Design review of an antibody Fv against a RusA family endodeoxyribonuclease

The target was a RusA family crossover junction endodeoxyribonuclease from the Bacillus cereus group. The site lay mainly across a set of strands bearing both nonpolar and charged side chains, with an acidic stretch of helix alongside.

Target sequence: MVRHFVVPGRAQAKQRPRLYRGVAYTPQATKDYEAKMRNEYVEAYENEDPLQGDLTVTVRVYFNKKNHGDLDNYVKTLDGLNKVAWVDDKQIKEIHAFLVIDKTVEERMEITISPLQ

Starting heavy-chain and light-chain variable domains: VH: DVQLQESGPSLVKPSQTLSLTCSVTGDSLFSPFYSWIRKFPGNRLEYMGYVIINGYPAYNPSLKSRISITRDTSKNQYYLDLNSVTTEDTATYYCANDIPYYWGQGTLVTVSA VL: DIVLTQSPATLSVTPGNSVSLSCRASQSVSPNLHWYQQKSHESPRLLIKYGSILDSGIPSRFRGRGRGTRFRLSINSVETEDFGMYFCQQFRPDLATFGGGTKLEIK

Predicted structure:
């Protein structure tokens, strides 16, 4: 079963945990974007169980300016789908990821989840 | 940009198998799946099914007993086989990528004795 | 299966006027609702993705709105090149269905 959805708006790269008074924390922008992704997935696939078995994920991240971050940090935001779209991140065996930079596009992230077979 | 081109016979006799080929060029953004869609006389569109890049297909339940969608990665081609056709299968057949983003030009297939 | 009902079936309009086309789903399809245009003798062309995102190169006079079960396509100041068929389409859970279409024709 293939699942496909979009996260509208400019993608937020997953930031490294920060230290504040010796305590590690995740920056709010990272938490907010992962929550946004989770909410968009749930709206598209409400009442669907997490996918079982090995999976392939295709990610296209659209920007209308060259001021984007590194692609791998956008891919890491898929952690927000753990235990929601799939049972465990280890199910992801293959990722195809692309930055698309074109001043005419609406900024977004498009995600397709499919069985690996 | 993806370009898709359907090819195959324009006339098929009832009870035969309709076989079409989709040739794909320019898929620089990796399409996770390719679809076959048909348009009947009277402007009704029907999604027939897809195949993902690893070869796993999914089919419209109304066609499941008659349809096969396959691929040949070395040729970058995708195939539709529809068995036991009737005049009700007369339609313009399209291949398309993803949800779809791009459509082929379409090929009219007439099923007639 | 998810049924998409488009209305009206035919819409006659004088160029320069604005129109709104409706697509209703039998159950929620957000955000996976897309709009296509098909002119005579052409293949379908993607206009709007995910309810409201214009595809690259589509004129800004086209606008999509809606979530859940109710979606609309608006065309401000219709141009002669806009006449043709308009289809909505959903992709959920993993197979698409199409609406019956709205024919936009000159009044």

Nothing here was measured in an experiment; both the structures and the binding outcomes were computed. Numbering ran sequentially along each chain, without an antibody numbering scheme. Each mutant was made from, and compared with, the best design so far, called the parent.

The first mutant, heavy-chain F to G at position 30, was predicted to lose much of the starting design's binding strength. The phenylalanine had rested against target H96 and F98 while its backbone hydrogen-bonded to target R60. The mutant could not be placed reliably on the target, suggesting that the starting interface depended on the ring or on a stiffer loop.

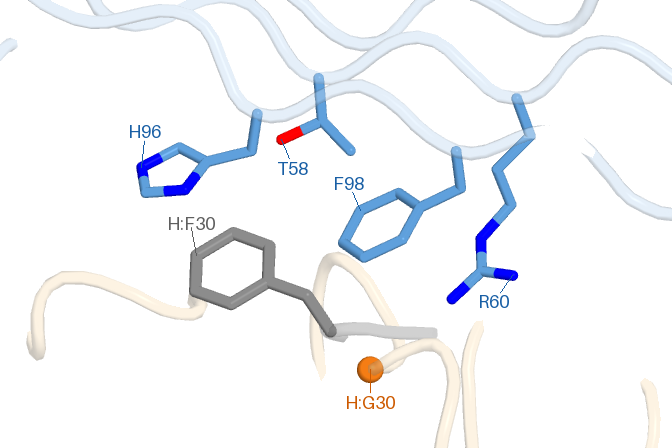
Heavy-chain F to G at position 30 is shown with target T58, R60, H96 and F98, with the old side chain gray, the new residue orange and the target blue. Throughout, dashed lines are the polar contacts of just the one model drawn; the discussion ignores those that don't recur across predictions.

With heavy-chain P to H at position 32, predicted binding improved. Proline had touched target T58 and T112. Histidine lay against target H4, T58, R60 and E110 and hydrogen-bonded to E110 and T112, so its polar ring probably suited this surface better. Nearby, heavy-chain N54 gained a hydrogen bond to target T56, while heavy-chain L29 left target R60 and heavy-chain F30 left target H96. This mutant became the parent.

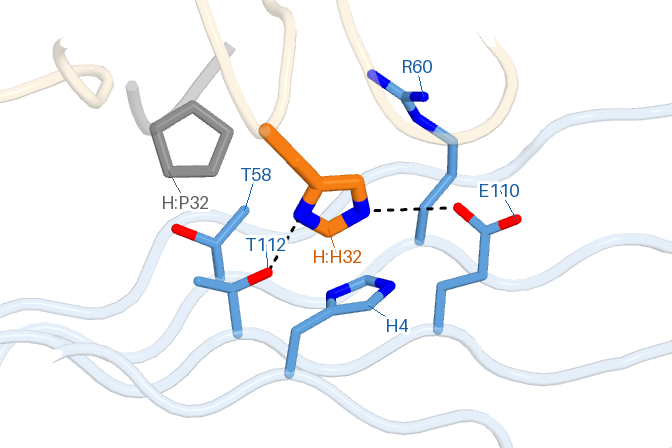
Heavy-chain P to H at position 32 is shown with target H4, T58, R60, E110 and T112.

According to the prediction, light-chain I to F at position 53 made the binder worse at holding the target. Both side chains touched target E106, so the larger ring found no new partner. The cost may have arisen elsewhere, as heavy-chain H32 lost its hydrogen bond to target E110 and heavy-chain D98 its salt bridge with target R60.

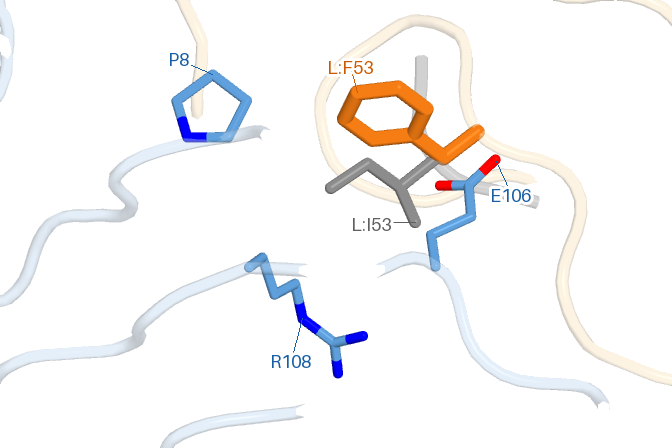
Light-chain I to F at position 53 is shown with target P8, E106 and R108.

Per the model, heavy-chain I to Q at position 99 probably impaired recognition severely. Isoleucine had only grazed target H4, yet the mutant had no dependable pose. So slight a contact did not explain the loss.

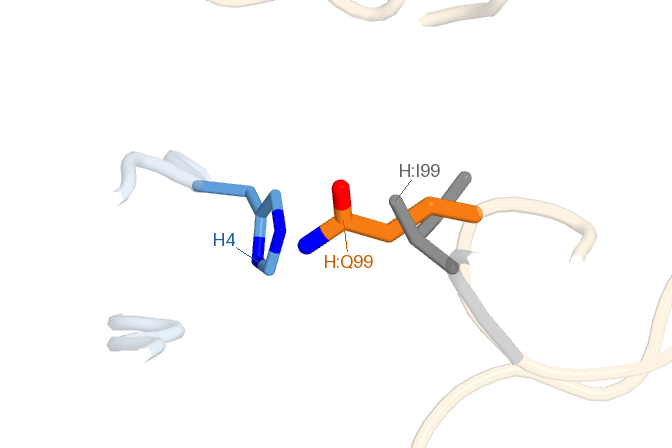
Heavy-chain I to Q at position 99 is overlaid on the parent's pose beside target H4.

A mutant combining heavy-chain I to V at position 53, light-chain S to K at position 30 and light-chain Y to F at position 50 was predicted to bind far worse than the parent. The isoleucine had contacted target H96 and the serine target E43, while the tyrosine had hydrogen-bonded to target H4. No reliable complex emerged. Losing the tyrosine hydroxyl was a plausible cause, but it was never isolated.

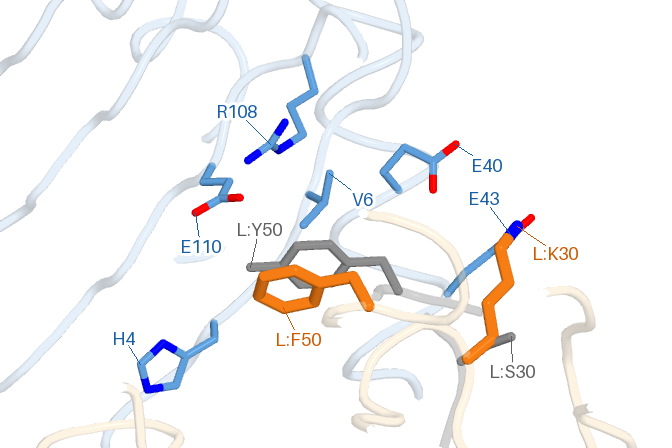
Light-chain Y to F at position 50 and S to K at position 30 are shown with target H4, V6, E40, E43, R108 and E110.

After heavy-chain N to T at position 54, the modelled interaction lost a great deal of strength. Asparagine had hydrogen-bonded to target T56 and the backbone of target P115. The shorter, branched threonine may have failed to bridge them, although its placement was too uncertain to tell.

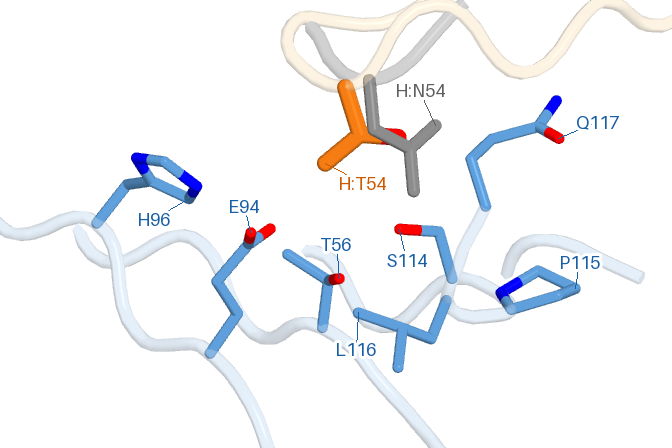
Heavy-chain N to T at position 54 is shown with target T56, E94, H96 and S114 through Q117.

With heavy-chain F to G at position 30, now on the parent carrying heavy-chain H32, predicted binding held about steady. Glycine gave up the contact with target F98 but kept the backbone hydrogen bond to target R60. The histidine had apparently anchored the loop well enough to make the phenyl ring dispensable. The parent was retained.

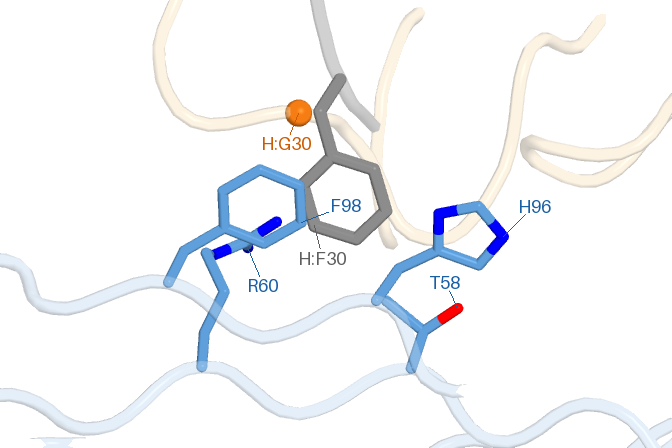
Heavy-chain F to G at position 30 is shown with target T58, R60, H96 and F98.

Heavy-chain I to Y at position 99 was predicted to make the binder far worse at holding the target. In place of isoleucine's light touch on target H4, the larger ring yielded no trustworthy arrangement, perhaps because it did not fit within the binder's loop.

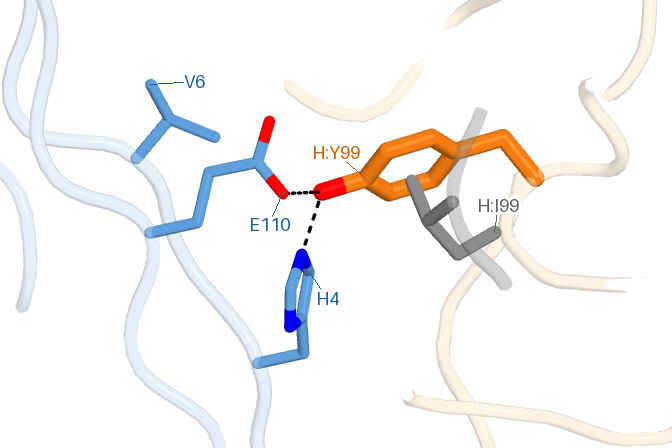
Heavy-chain I to Y at position 99 is shown with target H4, V6 and E110.

Per the model, heavy-chain F to L at position 33, heavy-chain I to F at position 52 and light-chain Y to I at position 50 together probably impaired recognition greatly. The original phenylalanine had covered target V2, H4 and T112, the isoleucine target S114, and the tyrosine target H4, V6 and E110. Removing aromatic rings around target H4 may have mattered, but the pose was unresolved and no replacement could be singled out.

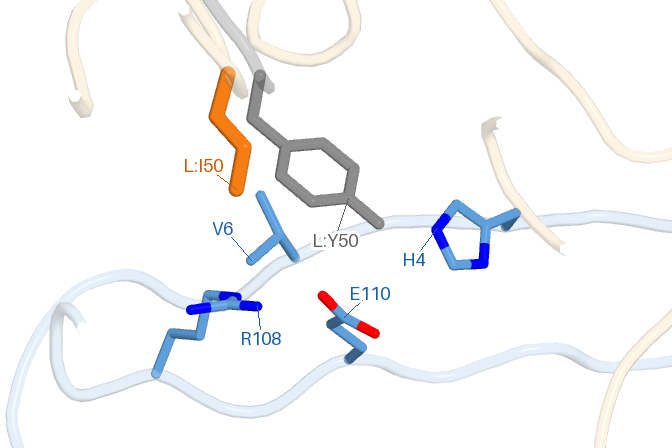
Light-chain Y to I at position 50 is overlaid on the parent's pose beside target H4, V6, R108 and E110.

According to the prediction, the mutant with heavy-chain H to D at position 32 bound far worse than the parent. It gave no credible complex. Aspartate removed the ring that had hydrogen-bonded to target E110 and T112, and its negative charge probably sat poorly near that glutamate, despite the neighbouring target R60.

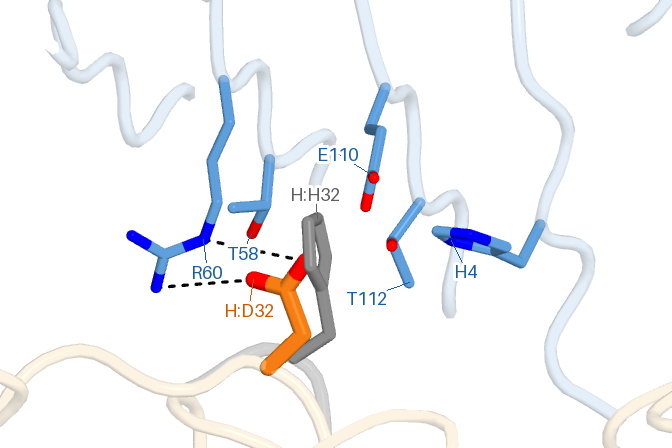
Heavy-chain H to D at position 32 is shown with target H4, T58, R60, E110 and T112.

After heavy-chain F to Q at position 30, light-chain P to V at position 31 and light-chain L to K at position 54, the computed interaction lost much of its strength. The phenylalanine had met target F98, the proline target V6 and A44, and the leucine had just brushed target E106. With no settled pose for the mutant, the cause remained unclear.

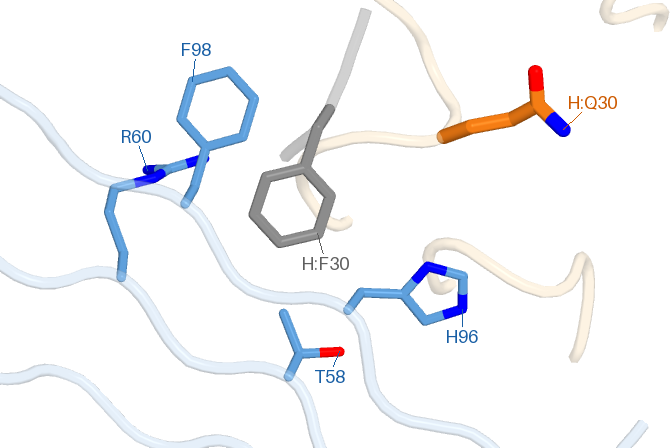
Heavy-chain F to Q at position 30 is overlaid on the parent's pose beside target T58, R60, H96 and F98.

With heavy-chain Y to A at position 56, light-chain S to M at position 56 and light-chain P to Y at position 93, predicted binding weakened. Alanine touched target Q117 in place of M1, V2 and P115. Methionine traded a hydrogen bond to target T104 for contact with D102 and V105, and the new tyrosine only skimmed target E48, where proline had met V2 and H4. The binder shifted, and the new contacts apparently did not repay the losses.

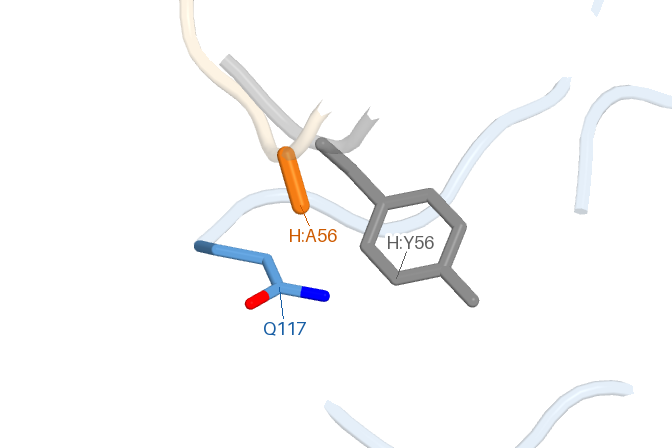
Heavy-chain Y to A at position 56 is shown beside target Q117, with the parent overlaid on the mutant's pose.

Heavy-chain I to S at position 99 left the binder far worse at holding the target in the prediction, with no reliable pose. Small, amide and aromatic replacements had now all fared badly. Since isoleucine scarcely reached target H4, its branched, nonpolar shape may have mainly supported the binder's own loop.

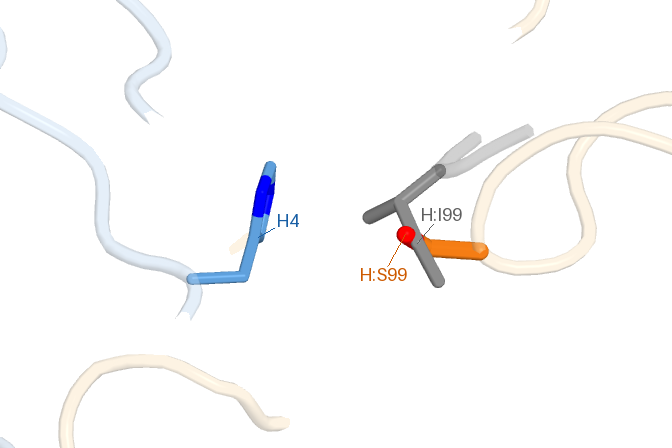
Heavy-chain I to S at position 99 is shown with target H4.

Per the model, heavy-chain F to D at position 30 probably impaired recognition severely, and the binder's position was left uncertain. Glycine had been tolerated on this parent, so losing the ring against target F98 was an insufficient explanation. A carboxylate beside that nonpolar residue was the likelier problem.

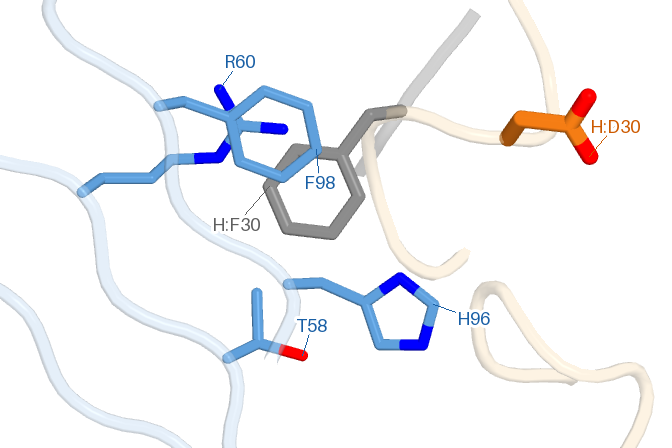
Heavy-chain F to D at position 30 is shown with target T58, R60, H96 and F98.

The mutant with light-chain P to R at position 31 was predicted to bind far better than the parent. Proline had rested on target V6 and A44. Arginine kept the V6 contact, extended to target P8 and formed a salt bridge with target E40. Its long stem and positive tip apparently suited a nonpolar patch beside an acidic helix. Although heavy-chain H32 exchanged its hydrogen bond to target E110 for one to T58, it stayed engaged. This mutant became the parent.

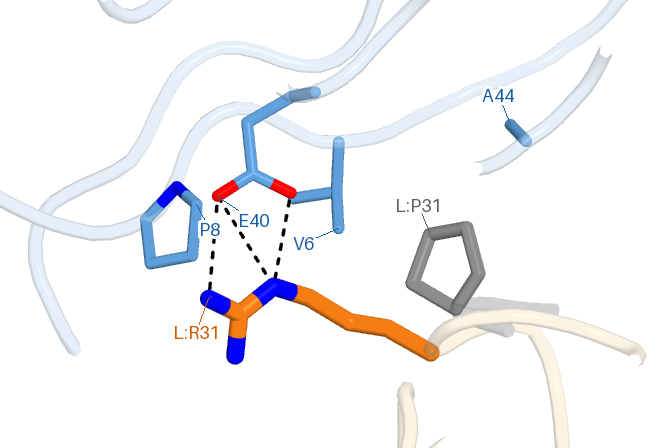
Light-chain P to R at position 31 is shown with target V6, P8, E40 and A44.

After light-chain S to Y at position 30, R to K at position 92 and D to Y at position 94, the predicted interaction was far weaker than the parent's. Local contacts did not explain this: the first tyrosine added a hydrogen bond to target E40, lysine kept the one to the target A44 backbone, and the second tyrosine lay against target M1. Remote losses may have contributed, as heavy-chain F33 left target T112 and heavy-chain Y56 lost contacts with target M1 and V2.

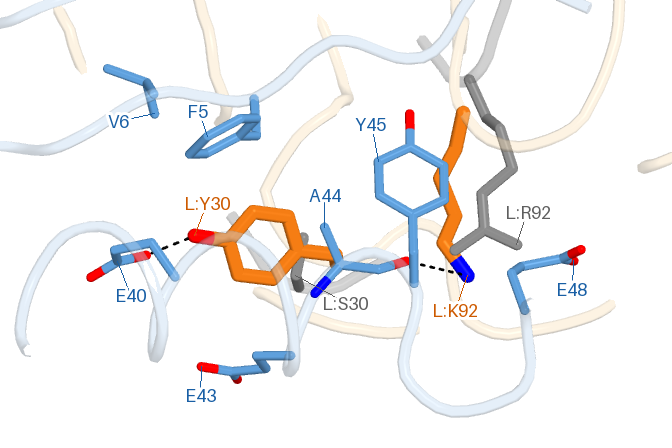
Light-chain S to Y at position 30 and R to K at position 92 are shown with target residues including E40, E43, A44 and Y45.

With heavy-chain F to G at position 30, light-chain I to F at position 53 and light-chain L to R at position 54, predicted binding improved. The binder shifted, moving the backbone hydrogen bond at heavy-chain position 30 from target R60 to T58, and heavy-chain H32 gained one to target S114. Light-chain F53 now reached target V6, P8 and R108 as well as E106, while the arginine only grazed target T104 and R108. The new pose may have suited a ring that had been unfavorable earlier, but no replacement was isolated on this parent. All three were kept.

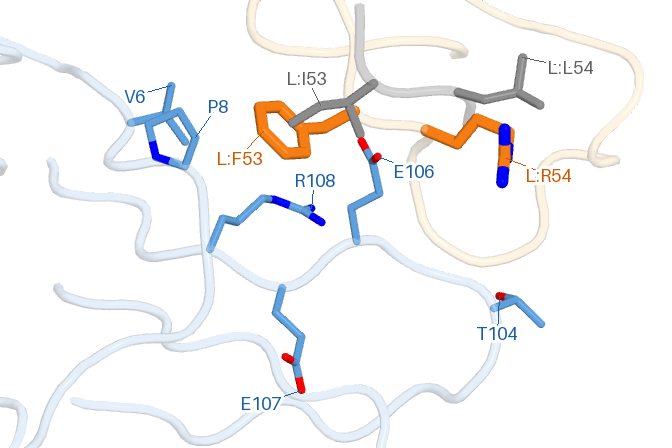
Light-chain I to F at position 53 and L to R at position 54 are shown with target V6, P8, T104, E106, E107 and R108.

That mutant was the best overall, with a confidently modelled interface and far better predicted binding than the start. Its new residues were heavy-chain G30 and H32 and light-chain R31, F53 and R54.

Final sequence: VH: DVQLQESGPSLVKPSQTLSLTCSVTGDSLGSHFYSWIRKFPGNRLEYMGYVIINGYPAYNPSLKSRISITRDTSKNQYYLDLNSVTTEDTATYYCANDIPYYWGQGTLVTVSA VL: DIVLTQSPATLSVTPGNSVSLSCRASQSVSRNLHWYQQKSHESPRLLIKYGSFRDSGIPSRFRGRGRGTRFRLSINSVETEDFGMYFCQQFRPDLATFGGGTKLEIK

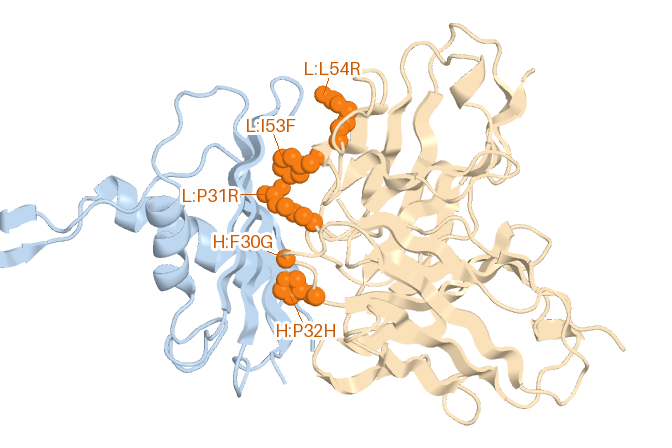
The final complex is shown with the target pale blue, the binder pale orange and the side chains that differ from the start as orange spheres.

The predictions most clearly favored a hydrogen-bonding histidine at heavy-chain position 32, against target T58 and T112, and a long, positive arginine at light-chain position 31, crossing target V6 and P8 to reach E40. They also favored keeping the branched, nonpolar heavy-chain I99 and the amide of heavy-chain N54. Support for aromatics at heavy-chain position 33 and light-chain position 50, along target V2 to V6, came only from combined replacements. The salt bridges from light-chain K49 to target E110 and light-chain R67 to target E43 appeared in both the starting and final designs but were never tested.

The predictions disfavored aspartate at heavy-chain positions 30 and 32, and warned against treating a faint contact as a free position. Heavy-chain G30 was tolerated only once heavy-chain H32 was present, and light-chain F53 was favored only as part of the final combination, so neither should be expected to help alone.